# Reading the interface of a minibinder against a DUF4364 family protein

The target is a DUF4364 family protein from Eubacteriales, or possibly one domain of it: MFVNTPQQLAEKKLLLLYILNEIEGALTNSQITQFVLENDMMNYFMLQQFLAELKESGFVHEGEGGHIQLFSITEKGRNTLNYFINRIPQHQKLEINNLIAFKKESFLGGTEIKADYTQLKDATFAIKLMIIENNVPIVNLKLNVSSQQRAKEICENWRKDAVGIYGKIMEML

The starting design is a helical minibinder of 65 residues: MIREIIRLLKYLSPEEKKEFREFLGARYRKAYNTKDPKEREKRLREIENIFPPFLVLLRSRKAEQ

Modelled complex:
């Protein structure tokens, strides 16, 4: 069991802002958690508390999407980070930059959107829609429709905005 | 998801299990003590959003065994 000083806690929150700033695009809580835990930056409970505090302070935005929570740094968060950036040791910034670069190369961005359809014996069409995060399917939807044109449209719409569509579905449930 | 969390809790240390129970207990208590029903529902929903990343922790602990 550790006791962190207030200064150490503030530095860990600043480090989390730095990570969000250096990663292009928005990240899920699971992606942030995996990155933080695998690199021993802070424990799970501290991470969740800091994300909540950063959101409450307006430094981080959490997009709504049902079970898919996307976190990104805000303009206010970026301005605050830039003001305090020198409190993060240079070696730590370099280490984080290298880890982020490695993650992108190793996981090809981490999120994969798949949509496909297959004609069945009864001339209907089976549609399979997926969101895969870090090689784990987090969404797998199967639909049947009677029209090839409709199946094609559904797949195209999924490829355009799978996360948004899934979020709306989850809000309705 | 909850069934999987329960199955994987055995991979946490006793101290981590206690911290998890206290972490959830405090958040549920805060949510149920919230008078505004709209804000209460928001807080309850936010608690549930911690479970997918908690599975990341649990699976990591399982892999260490």
């Amino acid at each position: 069991m550790f006791v962190n000083t207030p200064q150490q806690l503030a530095e860990k929150k600043l480090l989390l802002l730095y990570i969000l700033n250096e990663i292009e695009g928005a990240l899920t809580n699971s992606q942030i958690t995996q990155f933080v835990l695998e690199n021993d930056m802070m424990n799970y409970f501290m991470l969740q508390q800091f994300l909540a505090e950063l959101k409450e302070s307006g430094f981080v935005h959490e997009g709504e999407g049902g079970h898919i929570q996307l976190f990104s740094i805000t303009e206010k968060g970026r301005n605050t980070l830039n003001y305090f950036i020198n409190r993060i040791p240079q070696h730590q910034k370099l280490e984080i930059n290298n880890l982020i670069a490695f993650k992108k190369e190793s996981f090809l961005g981490g999120t994969e959107i798949k949509a496909d359809y297959t004609q069945l014996k009864d001339a209907t069409f089976a549609i399979k829609l997926m969101i895969i995060e870090n090689n784990v399917p987090i969404v797998n939807l199967k639909l049947n429709v009677s029209s090839q044109q409709r199946a094609k449209e559904i797949c195209e719409n999924w490829r355009k905005d799978a996360v948004g569509i899934y979020g709306k579905i989850m809000e309705m449930l | 998801m909850i069934r999987e969390i329960i199955r994987l809790l055995k991979y946490l240390s006793p101290e981590e299990k206690k911290e998890f129970r206290e972490f959830l207990g405090a958040r549920y208590r805060k949510a149920y003590n919230t008078k505004d029903p709209k804000e209460r529902e928001k807080r309850l929903r936010e608690i549930e959003n911690i479970f997918p990343p908690f599975l990341v922790l649990l699976r990591s602990r399982k892999a260490e065994q």

The site on the target is mostly helical. It offers two aromatic side chains, Y44 and F45, and the aliphatic L37, alongside polar residues such as N29, S30, T33, Q34, Q48 and Q49. The binder meets this surface with its second and third helices. All structures and binding effects described here come from computation, not from experiment.

Each mutant is built on the current lead, the best design up to that point, and compared with it.

## 1. N49->S + V56->T

The pair N49->S + V56->T is predicted to destabilize the complex severely. In the starting design, binder N49 rests against target Q69, and binder V56 against target S30, T33 and Q34. The mutant cannot be placed reliably. Serine shortens one side chain and threonine swaps a methyl for a hydroxyl in the other, so either could weaken the packing.

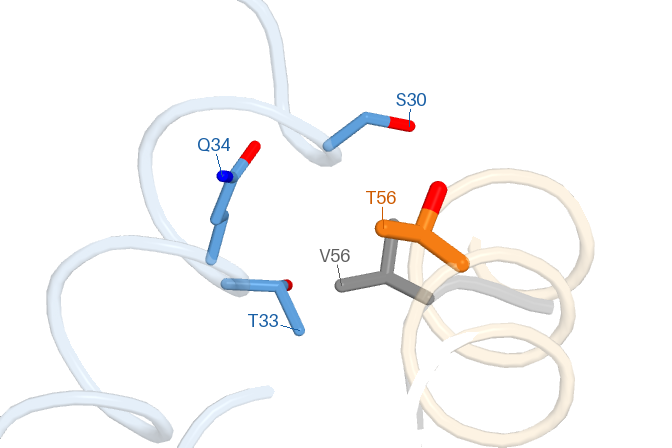
V56->T overlaid on the earlier pose near target S30, T33 and Q34, with the old side chain gray, the new one orange and target residues blue. Only one of the repeated predictions is pictured each time, with dashes for its possible hydrogen bonds; the text goes by what most predictions agree on, which may be fewer bonds.

## 2. P53->L

With P53->L, predicted affinity decreases sharply. The proline, in the binder's third helix, sits against target N29 and T33, whereas the leucine mutant has no dependable binding mode. The compact ring probably fits where a longer, branched side chain cannot.

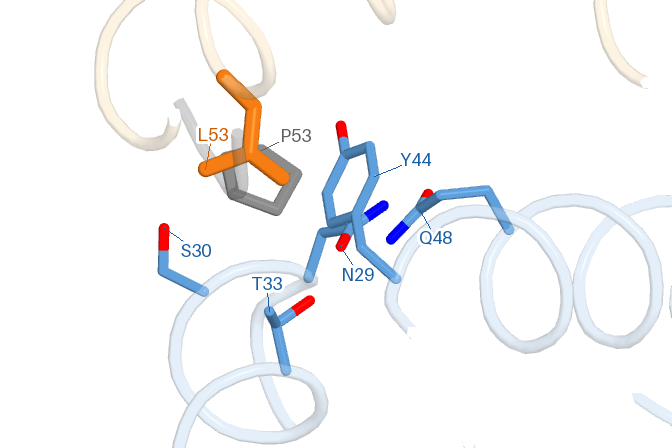
P53->L among target N29, S30, T33, Y44 and Q48.

## 3. I50->L

The mutation I50->L is predicted to boost binding greatly. This third-helix residue keeps its backbone hydrogen bond to target Y44, and as leucine it also packs against target Q48. The two side chains are isomers, so shape is the likely explanation: leucine branches farther from the backbone and generally suits helices better. This mutant becomes the current lead.

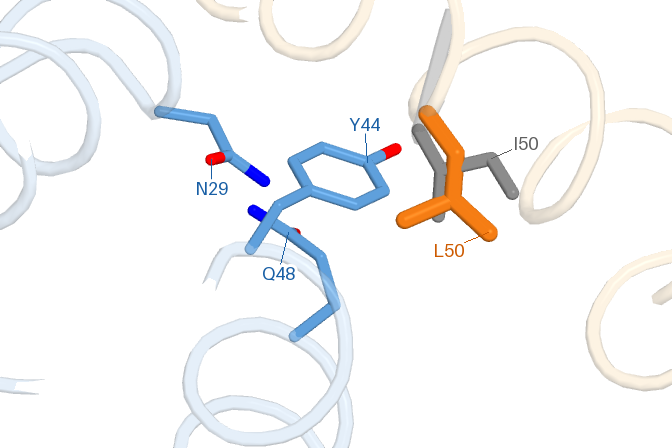
I50->L beside target N29, Y44 and Q48.

## 4. P52->E + P53->N

Computed binding goes down steeply with P52->E + P53->N. In the lead, binder P52 only grazes target S30, while binder P53 nestles against target N29, T33 and Y44. No convincing pose emerges for the mutant. Exchanging both rigid rings for polar side chains may disturb the packing as well as the local backbone shape.

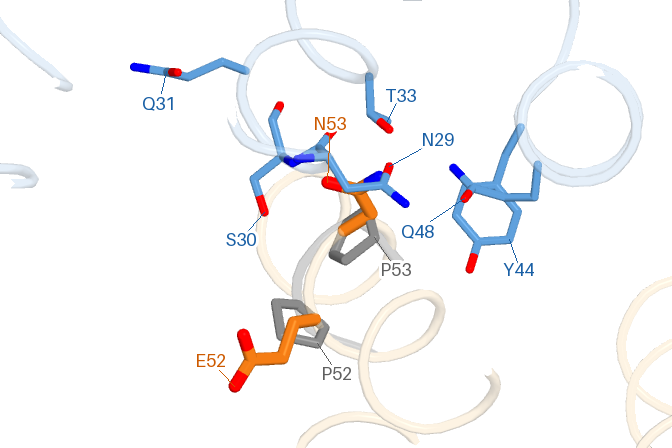
P52->E + P53->N overlaid on the earlier pose, with target N29, S30, Q31, T33, Y44 and Q48.

## 5. E19->M

After E19->M, predicted affinity is essentially unchanged. Glutamate and methionine both lean on target F45 from the binder's second helix. The carbon portion of glutamate may already supply much of what methionine offers the ring. The lead keeps E19.

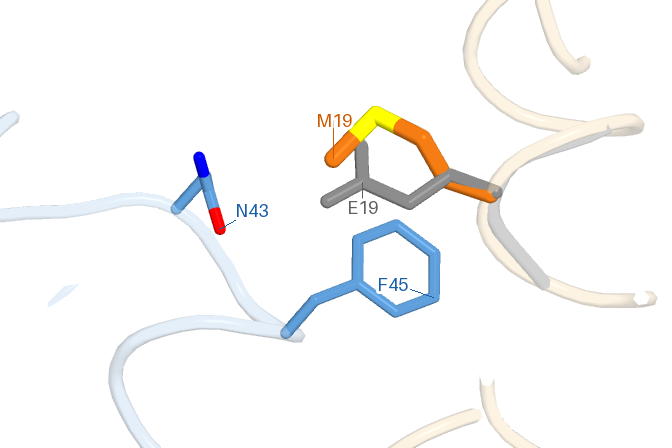
E19->M near target N43 and F45, with the old binder overlaid on the new pose.

## 6. F20->V + L50->F

Together, F20->V + L50->F are predicted to diminish binding substantially. Binder residue 20 still touches target F45, and binder residue 50 retains both its backbone hydrogen bond to target Y44 and its contact with target Q48. The contacts therefore do not explain the loss. Valine may cover too little of the target ring, or phenylalanine may crowd its neighbors.

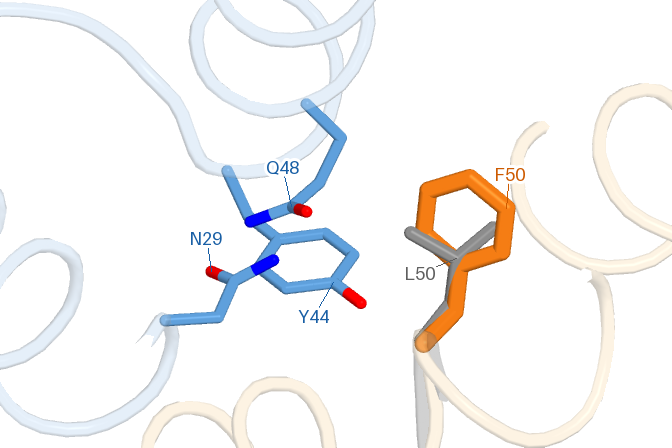
L50->F beside target N29, Y44 and Q48.

## 7. F54->I + V56->T

For F54->I + V56->T, predicted affinity decreases by a wide margin. The lead's F54 spans target Y44 and F45, and its V56 lies against target S30, T33 and Q34. Where the mutant would sit is uncertain. Losing the aromatic ring could be responsible, as could the threonine, which also appears in mutant 1 but is never tested alone.

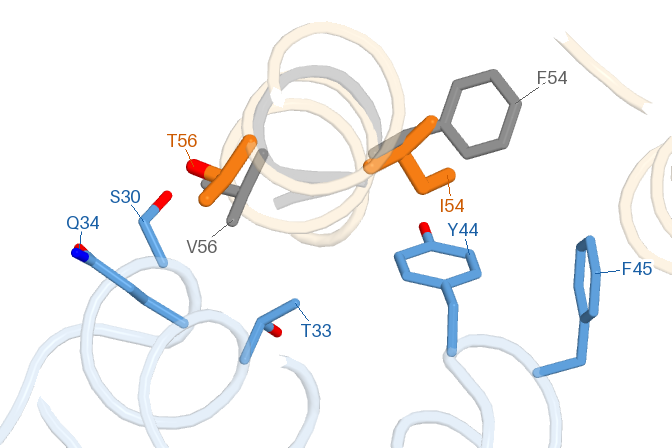
F54->I + V56->T overlaid on the earlier pose, with target S30, T33, Q34, Y44 and F45.

## 8. F20->W + L50->E

Combining F20->W + L50->E is predicted to destabilize the complex strongly. Beforehand, binder F20 meets target F45, and binder L50 meets target Y44 and Q48; afterward, the binder has no well-defined placement. Tryptophan may be too bulky, and glutamate may pay a price for shedding water where leucine had packed. The two effects cannot be separated here.

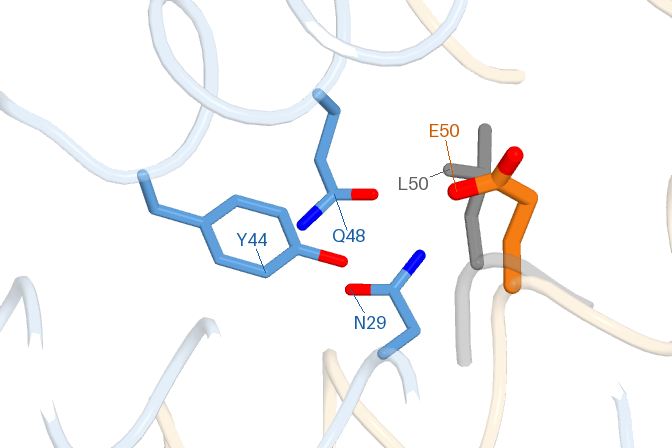
L50->E beside target N29, Y44 and Q48.

## 9. R27->A

On making R27->A, computed binding goes down dramatically. The arginine reaches from the binder's second helix to form a hydrogen bond with target Q49. Alanine's side chain has neither the length nor a donor group, and the mutant yields no trustworthy pose. This suggests that the polar link helps position the binder.

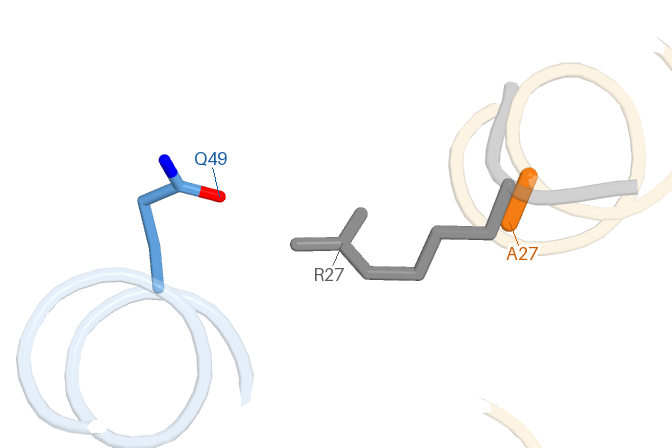
R27->A overlaid on the earlier pose, with target Q49.

## 10. S60->K

The mutation S60->K is predicted to stabilize the complex. Serine at this point in the third helix makes no lasting contact, but lysine reaches target L37. Since leucine is nonpolar, the benefit probably comes from the methylene groups of lysine, which can pack while its charged tip stays in water. K60 joins L50 in the current lead.

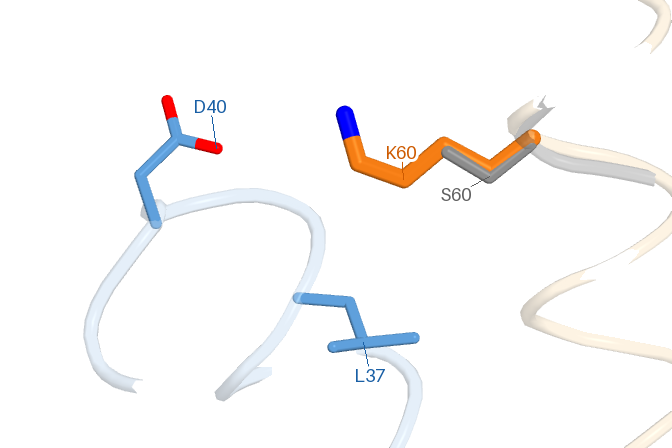
S60->K near target L37 and D40, with the old binder overlaid on the new pose.

## 11. P52->Q + V56->E

With P52->Q + V56->E, predicted affinity decreases drastically. The lead's P52 just brushes target S30, whereas its V56 fits against target S30, T33 and Q34. The mutant's pose is too uncertain to assign contacts. Glutamate may be too long and charged for the valine's place, despite the polar neighbors, though losing the proline could also contribute.

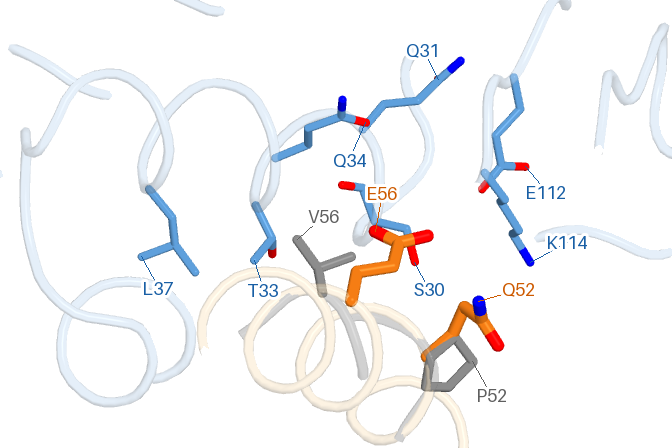
P52->Q + V56->E overlaid on the earlier pose, with target residues including S30, Q31, T33, Q34 and L37.

## 12. E19->W

The mutation E19->W is predicted to diminish binding severely. Tryptophan contacts target F45 just as glutamate does, so the contacts offer no clear cause. Given that methionine is tolerated in mutant 5, the bulk and rigidity of the indole are a likelier problem than the loss of charge.

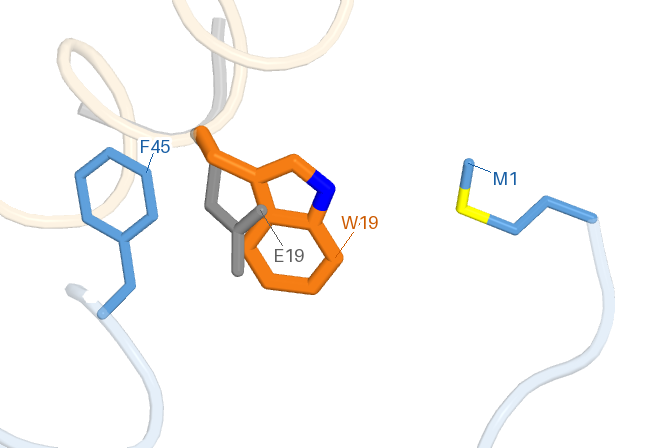
E19->W beside target M1 and F45.

## 13. A63->G

Computed binding holds about steady with A63->G. Near the end of the binder's third helix, neither residue makes a persistent contact with the target. Glycine tends to loosen helices, but that may matter little so close to the terminus. The lead retains alanine.

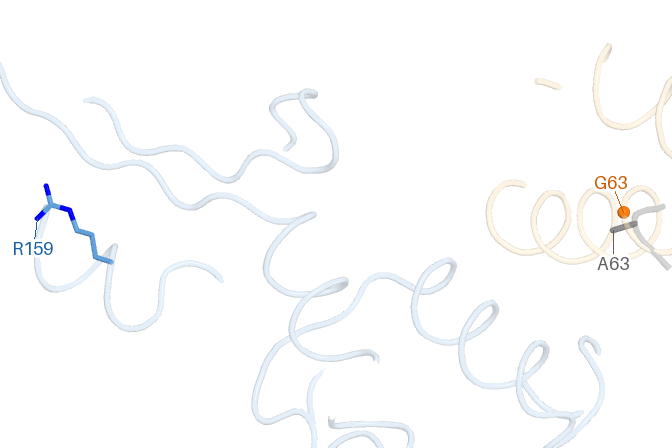
A63->G with target R159.

## 14. E19->M + L24->F

With E19->M + L24->F, predicted affinity increases. Binder residue 19 stays against target F45. Farther along the second helix, L24 has no steady partner on the target, whereas F24 reaches target Y44. Because E19->M alone is neutral in an earlier lead, the new aromatic contact is the likelier source of the gain. Both mutations are carried into the current lead.

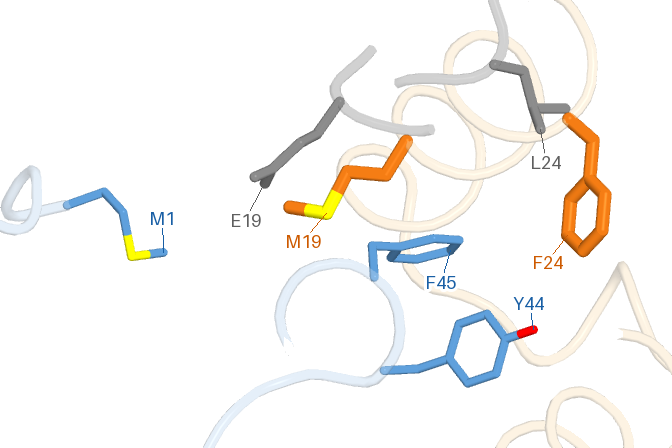
E19->M + L24->F with target M1, Y44 and F45.

## 15. K10->P

The mutation K10->P leaves predicted affinity about where it was. The position lies in the binder's first helix, and neither residue engages the target. Proline often disrupts a helix, but any distortion here seems to spare the interface. The mutation is not kept.

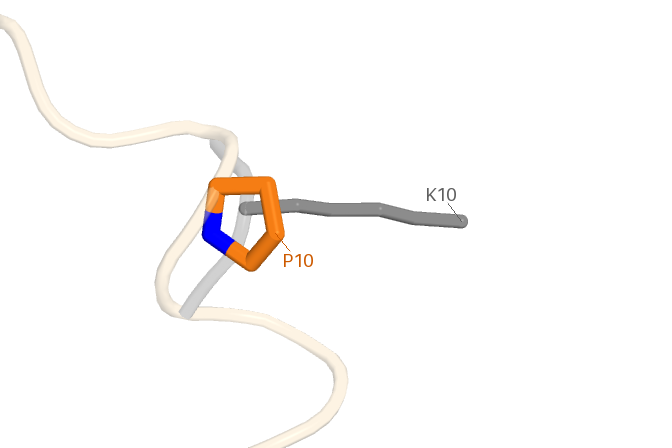
K10->P, with no target residue near enough to draw.

## 16. F23->M + F54->I

The pair F23->M + F54->I is predicted to destabilize the complex greatly. Binder residue 23 keeps target F45 but trades target Q48 for Y44, while binder residue 54 keeps target Y44 and loses F45.

The effects spread. Binder E16 and L57 now touch target F45, but binder F24 parts from target Y44, and the hydrogen bond from binder R27 to target Q49 disappears. Removing both rings appears to rearrange the interface into a poorer fit, although neither mutation can be blamed individually.

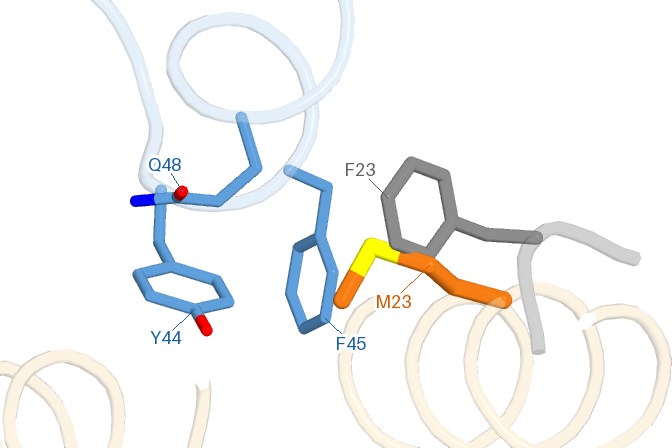
F23->M beside target Y44, F45 and Q48.

## 17. F54->W

Computed binding goes down sharply with F54->W. Both side chains reach from the third helix to target Y44 and F45, so no lost partner accounts for the drop. The larger indole may fit awkwardly against the two rings. Along with the mutants carrying isoleucine here, this suggests a preference for the size and shape of phenylalanine.

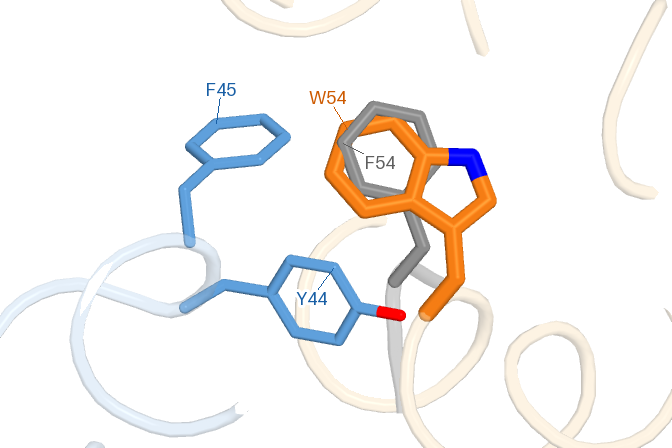
F54->W beside target Y44 and F45.

## 18. P52->T

The mutation P52->T is predicted to diminish binding. Threonine, like proline, makes only glancing contact with target S30. However, binder P53 loses its contact with target Y44, while binder L57 gains one with target F45. The proline at position 52 may thus act indirectly, by setting how the third helix presents its other residues. It stays in the lead.

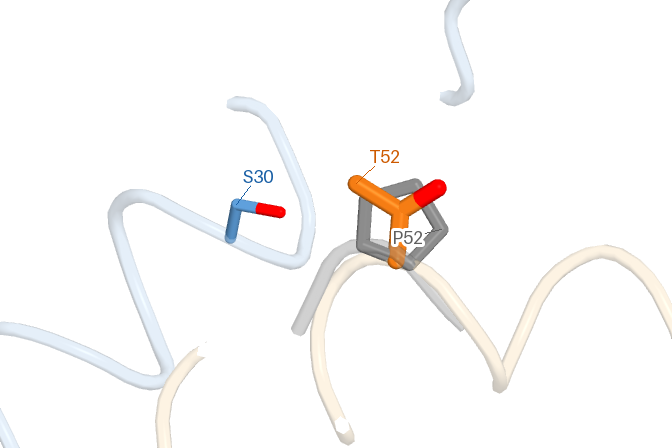
P52->T beside target S30.

## What the target wants from a binder

The best design is mutant 14, which carries E19->M + L24->F + I50->L + S60->K and has a far higher predicted affinity than the starting design.

Its sequence is: MIREIIRLLKYLSPEEKKMFREFFGARYRKAYNTKDPKEREKRLREIENLFPPFLVLLRKRKAEQ

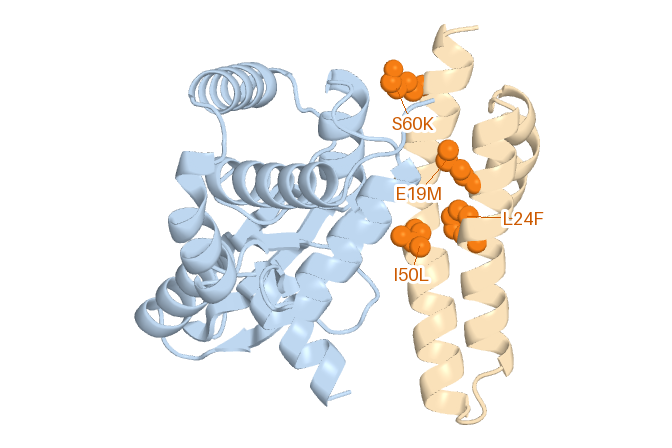
The final complex, with the target pale blue, the binder pale orange and side chains that differ from the start as orange spheres.

The predictions favor a binder that surrounds target Y44 and F45 with closely fitted nonpolar side chains. Phenylalanines at binder positions 20, 23, 24 and 54 supply much of that surface, and leucine at 50 combines a backbone hydrogen bond to target Y44 with packing against target Q48. Binder position 19 accepts a flexible side chain, either glutamate or methionine.

Around this center, the favored binder has arginine at 27 to hydrogen-bond with target Q49, and prolines at 52 and 53 and valine at 56 facing the target stretch from N29 to Q34. Its L57 and the long side chain of K60 cover target L37, and its N49 rests against target Q69.

The predictions argue against tryptophan at binder position 19 or 54, against replacing the proline at 52 or 53, and against trimming R27 to alanine. Polar residues at 56 and the other substitutions tried at 20, 23 and 50 also look unfavorable, but that evidence comes only from double mutants. Overall, computed binding benefits from side chains that reach an additional target residue while leaving the existing fit intact.